# Shaping a minibinder against an OmpR/PhoB-type domain

A loop tyrosine, flanked by a proline and an arginine, marks the site studied here. The target is an OmpR/PhoB-type domain-containing protein from an Actinomycetes bacterium, and the binder is a helical miniprotein of 89 residues. Every structure, and every verdict on whether a mutation helps, harms or leaves binding alone, comes from computation rather than measurement.

Target sequence: MEVGVVFGSVNHAAATTPTLQDDTLSLGPLELRLGDREALVSGVRASLTVREFEVLEALTERPDRVITREDVYGRVWGGRMPYRDRAVDVHVKRIRQKLGAIAPEWTFVHTHFGIGYRLSPEVTDGGQQ

Starting binder: NEEEELSMEELKELAEERFEGLKRYGREFNDLDDALERVYRILFKLYEKGMDKKLVDRLFDKSDEFEDNDYDEEEFIEFLDKLIEILYQ

Predicted complex (target, then binder):
Amino acid sequence: MEVGVVFGSVNHAAATTPTLQDDTLSLGPLELRLGDREALVSGVRASLTVREFEVLEALTERPDRVITREDVYGRVWGGRMPYRDRAVDVHVKRIRQKLGAIAPEWTFVHTHFGIGYRLSPEVTDGGQQ
Amino acid sequence: NEEEELSMEELKELAEERFEGLKRYGREFNDLDDALERVYRILFKLYEKGMDKKLVDRLFDKSDEFEDNDYDEEEFIEFLDKLIEILYQ
Repeated sequence: MEVGVVFGSVNHAAATTPTLQDDTLSLGPLELRLGDREALVSGVRASLTVREFEVLEALTERPDRVITREDVYGRVWGGRMPYRDRAVDVHVKRIRQKLGAIAPEWTFVHTHFGIGYRLSPEVTDGGQQ
Repeated sequence: NEEEELSMEELKELAEERFEGLKRYGREFNDLDDALERVYRILFKLYEKGMDKKLVDRLFDKSDEFEDNDYDEEEFIEFLDKLIEILYQ
């Protein structure tokens, strides 16, 4: 797992603070249109399902923080995460696939094994143009 | 409350019924991932109803192995049949 060095080396508060303008939540190249429930990467629509959008939204509202599976579950599905549930992991996998198909030079969601996930848009090695 | 619990045999029959039902449900769903989420909900309910923990964990383990791979409808149906086999091994 990358430590998120770029994120931590830049002005932390400014780089990790999402902006909300005209019902659009933005962080780096990622935009979430809250009214339409659409996610875009650099202006390209990432056709997410309802649950995928909600998971991504939950992570984007708290950028550069490790959010536990249990916390994501509670925010999106409500209640306590069931024993051995995989819903959060499955949705993160699908989000990664869809965002990566649009912008393979970016990594958005980072796994912290045994803990959860962190949203931190970063340009991958060698993919910067 | 204890008197309302299903026997192990009854739990296995319930599990089998739910897995068989998912084969038809998958034909009506547009998204196999949604069908897999239903498997996990079934497993959790079996756990809550007191199915033997070693047995239910074997079902979860198989489901985790399956989830880690790409799959199509045929593979999903085979997976459900394997869960049923585990119930009766």

The tyrosine is target Y83, in a loop with P82, R84 and D85. A helix follows, presenting R86, V90, K93 and R94. The binder faces this mostly basic surface with helices 2 and 3. Each step mutates the running best, initially the starting binder.

## Step 1: D to E at position 57

Binder D57, in helix 3, hydrogen-bonds to target Y83 and forms a salt bridge with R84. With glutamate, predicted binding is sharply reduced, and no reliable pose emerges. The charge is preserved, so the extra methylene probably fits poorly in this particular design.

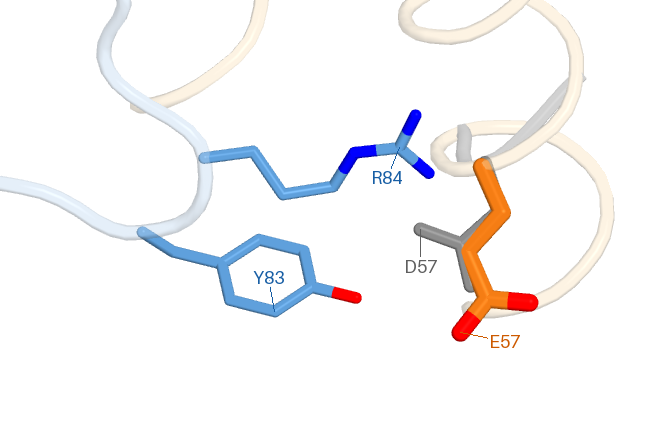
D to E at position 57, with the old side chain in gray, the new one in orange, and target Y83 and R84 in blue. In every panel, a dashed line is a polar contact in that particular model; the text goes by what most predictions agree on, which may be fewer bonds.

## Step 2: D to Q at position 61

One turn along helix 3, D61 also pairs with target R84. The mutation greatly reduces predicted binding and leaves the binder's placement uncertain. Glutamine is both neutral and longer, and either difference could be responsible.

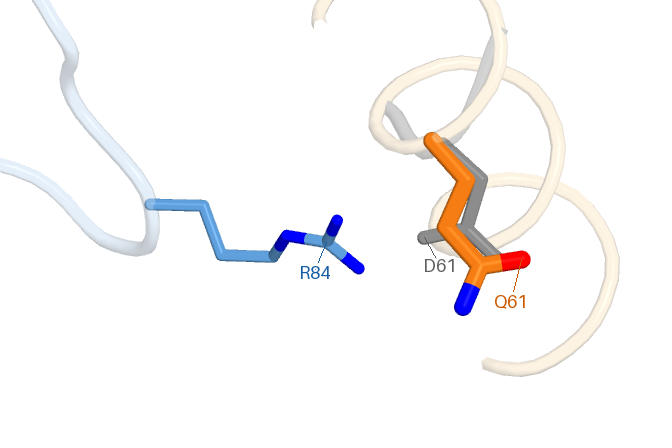
D to Q at position 61, beside target R84.

## Step 3: S to R at position 63

S63, in helix 3, has no steady contact with the target. Predicted binding is essentially unchanged, so the running best keeps serine.

The arginine hydrogen-bonds to the backbone of target R84 but brings two positive charges close together. Binder Y40 moves from target R86 to D85 and the Y83 backbone, binder D70 pairs with target K93, and binder E67 loses its packing against target V90. These gains and costs may cancel.

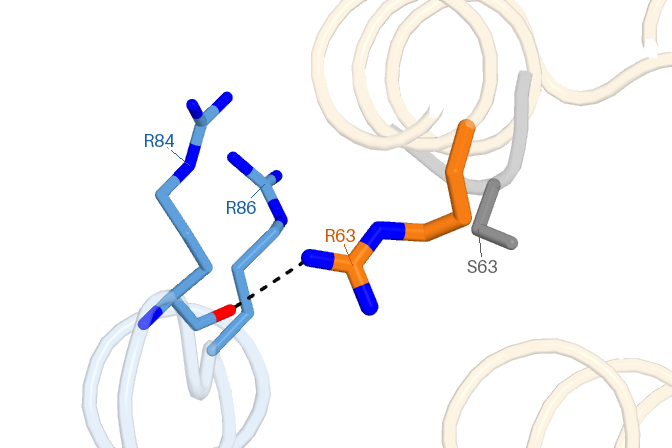
S to R at position 63, with target R84 and R86.

## Step 4: D to W at position 64

D64, in helix 3, forms salt bridges with both target R84 and R86. Predicted binding is heavily reduced, with no dependable model of the complex. A bulky, neutral ring is probably a poor substitute for a small acid shared by two arginines.

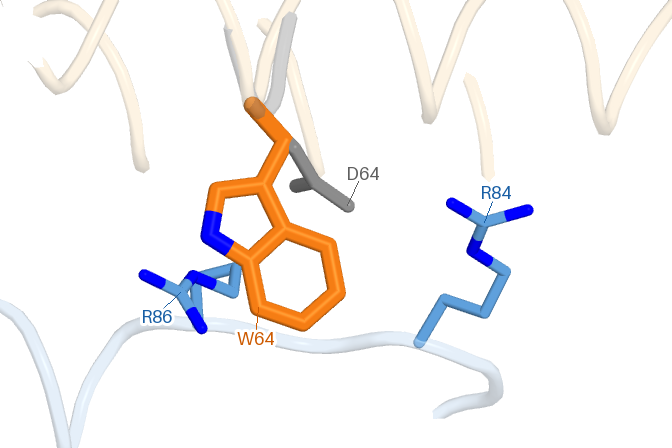
D to W at position 64, with target R84 and R86.

## Step 5: D to Y at position 57

This step returns to D57, the partner of target Y83 and R84. Tyrosine leaves predicted binding much reduced and the pose unresolved. It cannot form the salt bridge, and its ring may crowd the target loop.

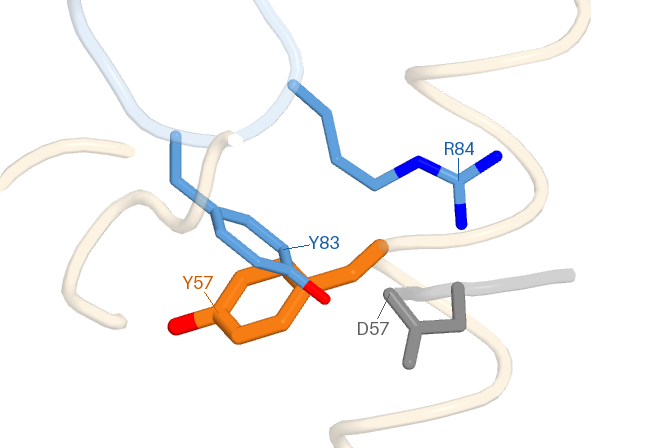
D to Y at position 57, beside target Y83 and R84.

## Step 6: Positions 33, 53, 57 and 69

The mutations are D to Q at position 33, K to Y at 53, D to S at 57 and N to E at 69. D33, in helix 2, pairs with target R94. K53 and D57, in helix 3, hydrogen-bond to target Y83, and D57 also pairs with R84. Binder loop residue N69 has no steady partner.

Predicted binding is greatly reduced, and the binder finds no convincing placement. Removing two salt-bridging acids is a plausible cause, though the mutations cannot be judged separately.

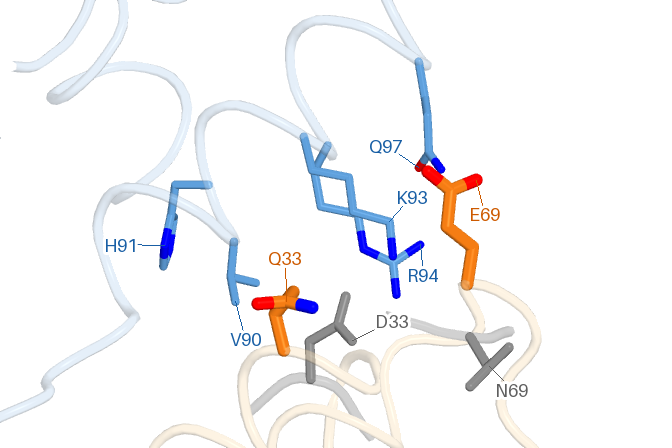
D to Q at position 33 and N to E at 69, with target V90, H91, K93, R94 and Q97.

## Step 7: D to F at position 33

Here D33, which pairs with target R94, changes alone. Predicted binding stays about the same, and the mutation is not kept. The phenylalanine rests against target V90 and R94, suggesting that nonpolar packing can stand in for this salt bridge.

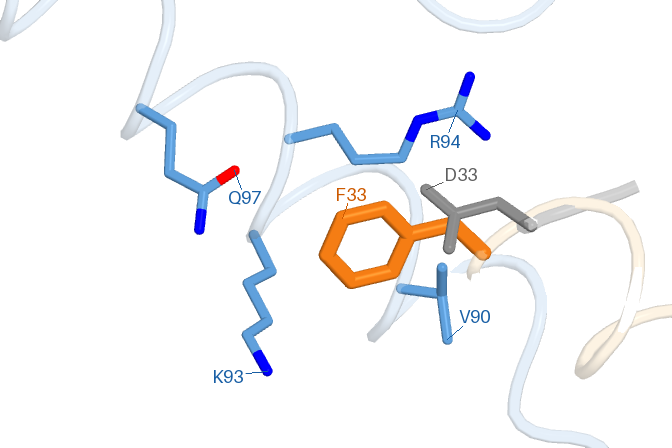
D to F at position 33, with target V90, K93, R94 and Q97.

## Step 8: D to E at position 61

D61, a partner of target R84, gains a methylene and keeps its charge. The result is a large reduction in predicted binding, without a trustworthy pose. Since glutamine also fares badly, aspartate's short reach seems to matter, and charge alone is not enough.

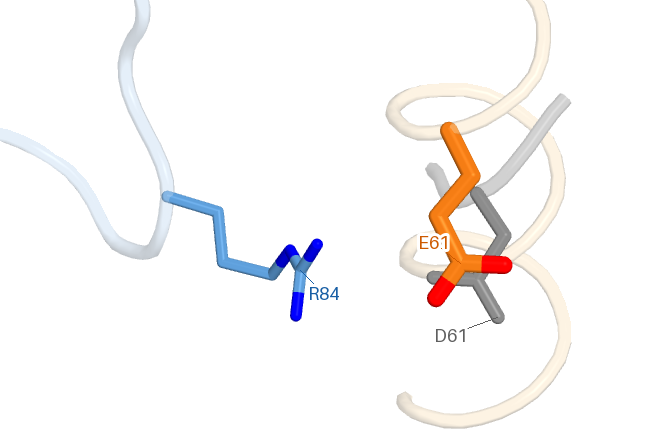
D to E at position 61, beside target R84.

## Step 9: Positions 44, 61, 68 and 71

This step combines F to M at position 44, D to I at 61, D to T at 68 and Y to K at 71. F44, in helix 2, lies against target P82 and Y83. In helix 3, D61 and D68 pair with target R84 and R86 respectively, while Y71, in a binder loop, makes no lasting contact.

Predicted binding is severely reduced, and no clear pose forms. Losing D61 could be sufficient, given steps 2 and 8, but the other mutations may contribute.

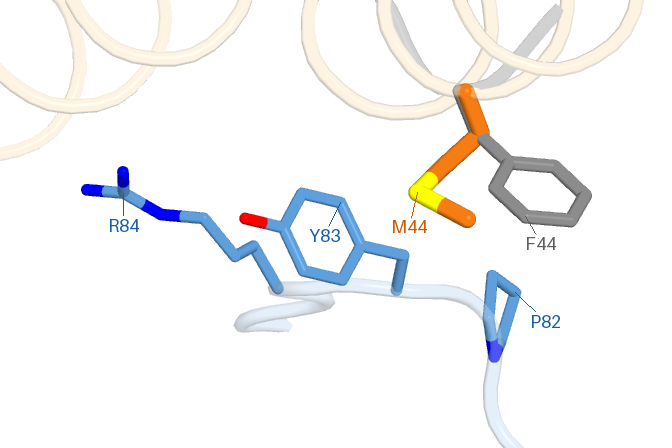
F to M at position 44, with target P82, Y83 and R84.

## Step 10: E to L at position 67

E67, in helix 3, pairs with target R86, touches V90 and makes a backbone hydrogen bond to K93. Leucine improves predicted binding, and this variant becomes the running best.

L67 lies against target R86. Binder D64 and D68 already offer that arginine negative charge, so a nonpolar surface along its side chain may be worth more than another acid.

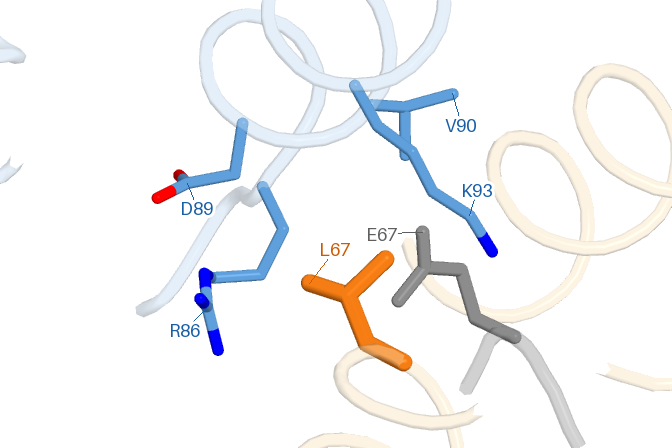
E to L at position 67, with target R86, D89, V90 and K93.

## Step 11: Positions 33, 37, 57 and 60

The mutations are D to N at position 33, E to D at 37, D to V at 57 and F to Y at 60. In the running best, D33 touches target V90 and R94 and forms salt bridges with K93 and R94. Its helix 2 neighbor E37 also touches V90. In helix 3, D57 and F60 both engage target Y83 and R84.

Predicted binding is far reduced, and the pose is uncertain. Both ends of the interface change at once, so no single mutation can be blamed.

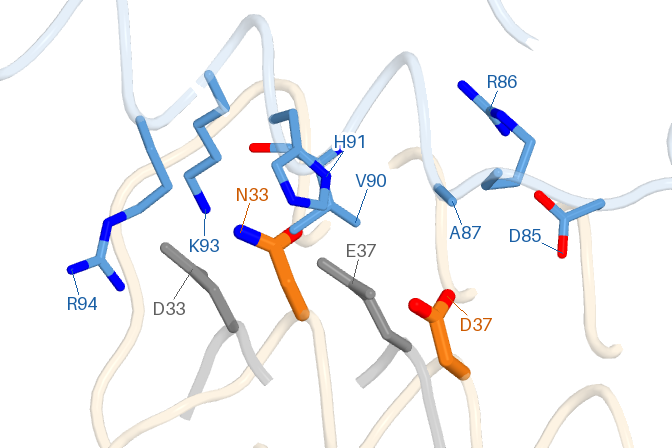
D to N at position 33 and E to D at 37, with target residues including V90, K93 and R94.

## Step 12: S to Y at position 63

S63 still has no steady partner on the target. With tyrosine, predicted binding is strongly reduced. The ring finds no partner either, and the pose shifts: binder Y40 leaves target R86 and hydrogen-bonds to the Y83 backbone, while binder D64 gains packing against R86. These contacts do not explain so large a loss.

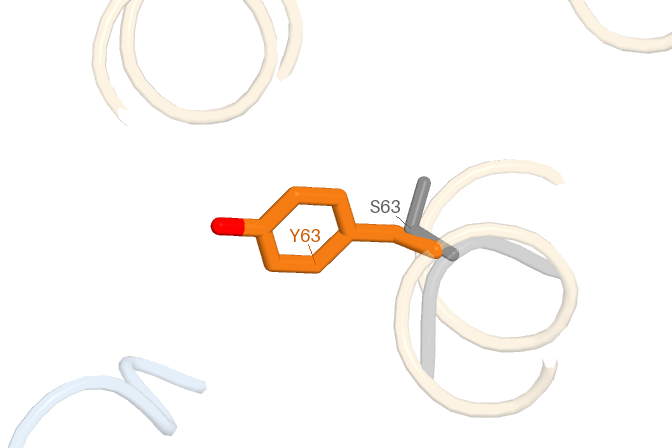
S to Y at position 63, with no target residue near enough to be drawn.

## Step 13: F to E at position 60

F60, in helix 3, presses against target Y83 and R84. Glutamate reduces predicted binding drastically, leaving no credible pose. Even beside an arginine, this position appears to need a broad nonpolar surface more than a negative charge.

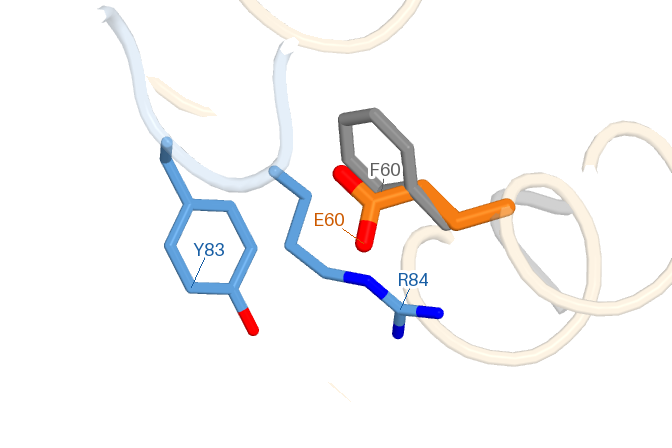
F to E at position 60, with target Y83 and R84.

## Step 14: Positions 33, 37, 53 and 64

This variant carries D to R at position 33, E to V at 37, K to F at 53 and D to E at 64. D33 contacts target V90, K93 and R94, and E37 touches V90. K53 hydrogen-bonds to target Y83, and D64 bridges target R84 and R86.

Predicted binding is much reduced, with no settled placement. Arginine at 33 may repel the basic target helix, and a longer acid at 64 may miss its partners, but neither is tested alone.

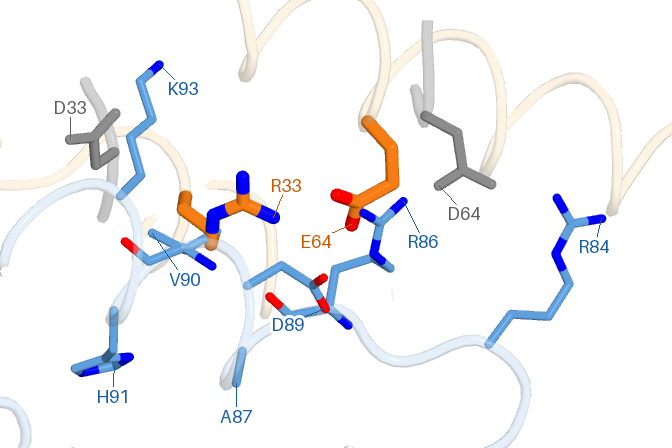
D to R at position 33 and D to E at 64, with target residues including R84, R86, V90 and K93.

## Step 15: E to H at position 37

E37, in helix 2, leans on target V90. A large reduction in predicted binding follows the mutation. Histidine only grazes target A87, and binder K53 loses its hydrogen bond to target Y83. Poorer packing and the loss of an acid near a basic surface may both contribute.

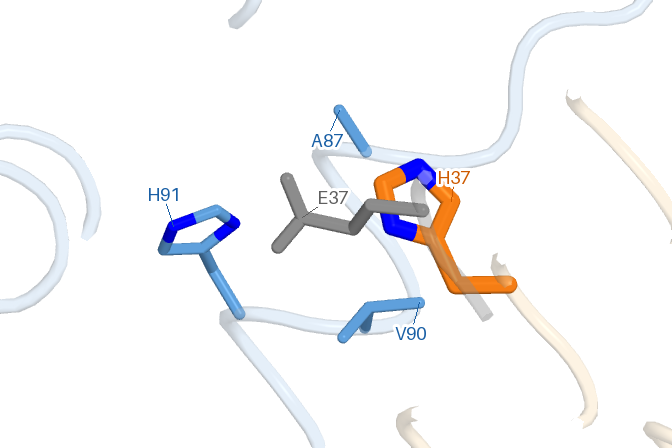
E to H at position 37, with target A87, V90 and H91.

## Step 16: Positions 47, 53, 61 and 70

The mutations are Y to R at position 47, K to A at 53, D to A at 61 and D to N at 70. Y47, in helix 2, sits against target Y83, to which K53 hydrogen-bonds. D61 pairs with target R84, and loop residue D70 brushes target K93.

Predicted binding is steeply reduced, and the complex cannot be modelled reliably. Stripping partners from both Y83 and R84 is a likely reason, though the individual effects are unknown.

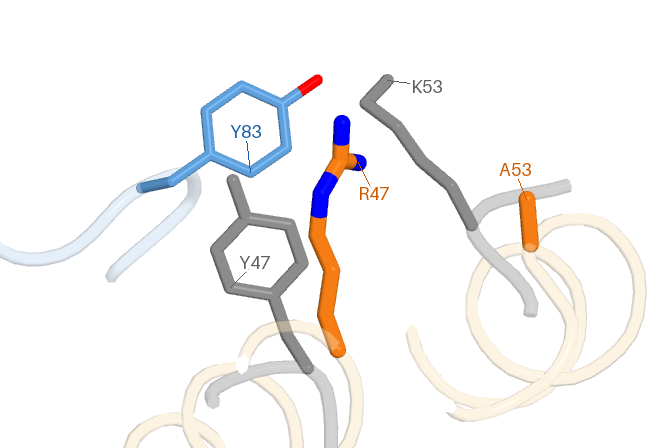
Y to R at position 47 and K to A at 53, beside target Y83.

## Step 17: Positions 14, 33, 57 and 63

This step combines L to E at position 14, D to P at 33, D to E at 57 and S to R at 63. L14, in helix 1, and S63 have no steady target contacts. D33 meets target V90, K93 and R94, while D57 engages target Y83 and R84.

Predicted binding is improved, and all four mutations enter the running best. E14 has no steady partner, P33 rests on target V90 and R94, and E57 keeps both of aspartate's interactions. R63 hydrogen-bonds to the target R84 backbone, despite the nearby like charge, and lies against R86.

The pose shifts as well. Binder L36 reaches target V90, and Y40 trades target R86 for D85 and the Y83 backbone. Binder F44 loses target P82, and K53 loses its hydrogen bond to Y83.

In the starting binder, E57 alone is very harmful and R63 alone is neutral. The new pose may accommodate the longer acid, but no one mutation can take the credit.

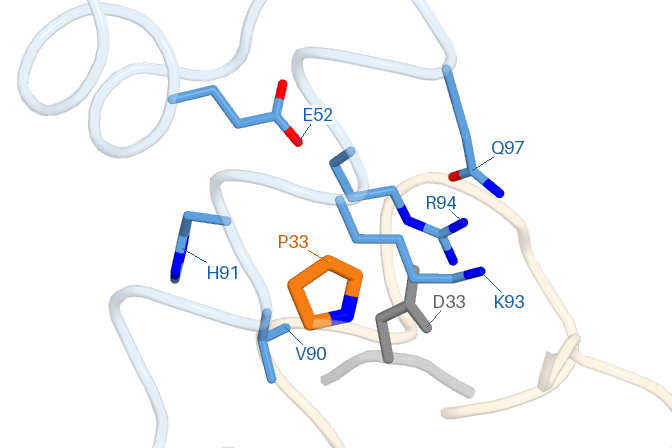
D to P at position 33, with target residues including V90, K93 and R94.

## What this target wants from a binder

The best design overall comes from step 17 and carries E14, P33, E57, R63 and L67. Its predicted binding is greatly improved over the start, and its interface is modelled with confidence.

Final binder: NEEEELSMEELKEEAEERFEGLKRYGREFNDLPDALERVYRILFKLYEKGMDKKLVERLFDKRDEFLDNDYDEEEFIEFLDKLIEILYQ

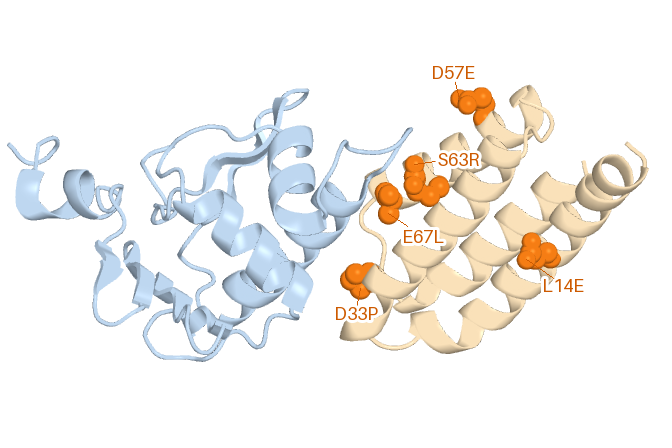
The final complex, with the target in pale blue, the binder in pale orange and side chains that differ from the start as orange spheres.

The predictions favor aromatic side chains around target Y83, supplied by binder Y40, F44, Y47 and F60, although only F60 is tested alone. They also favor acids at binder positions 57, 61, 64 and 68, facing target R84 and R86. Aspartate is preferred at 61, while the better length at 57 depends on the surrounding design.

Along the target helix, nonpolar contact is favored or tolerated: leucine at binder position 67 covers R86 and V90, and position 33 accepts phenylalanine or, in the final combination, proline. Binder D70 and Y71 meet target K93, and binder E73 pairs with target R94.

The predictions argue against a longer side chain at 61, an acid at 60, histidine at 37, and large aromatic rings at 57, 63 or 64. Overall, they favor well-placed acids and aromatic packing at the target loop, with nonpolar contact on the helix beside it.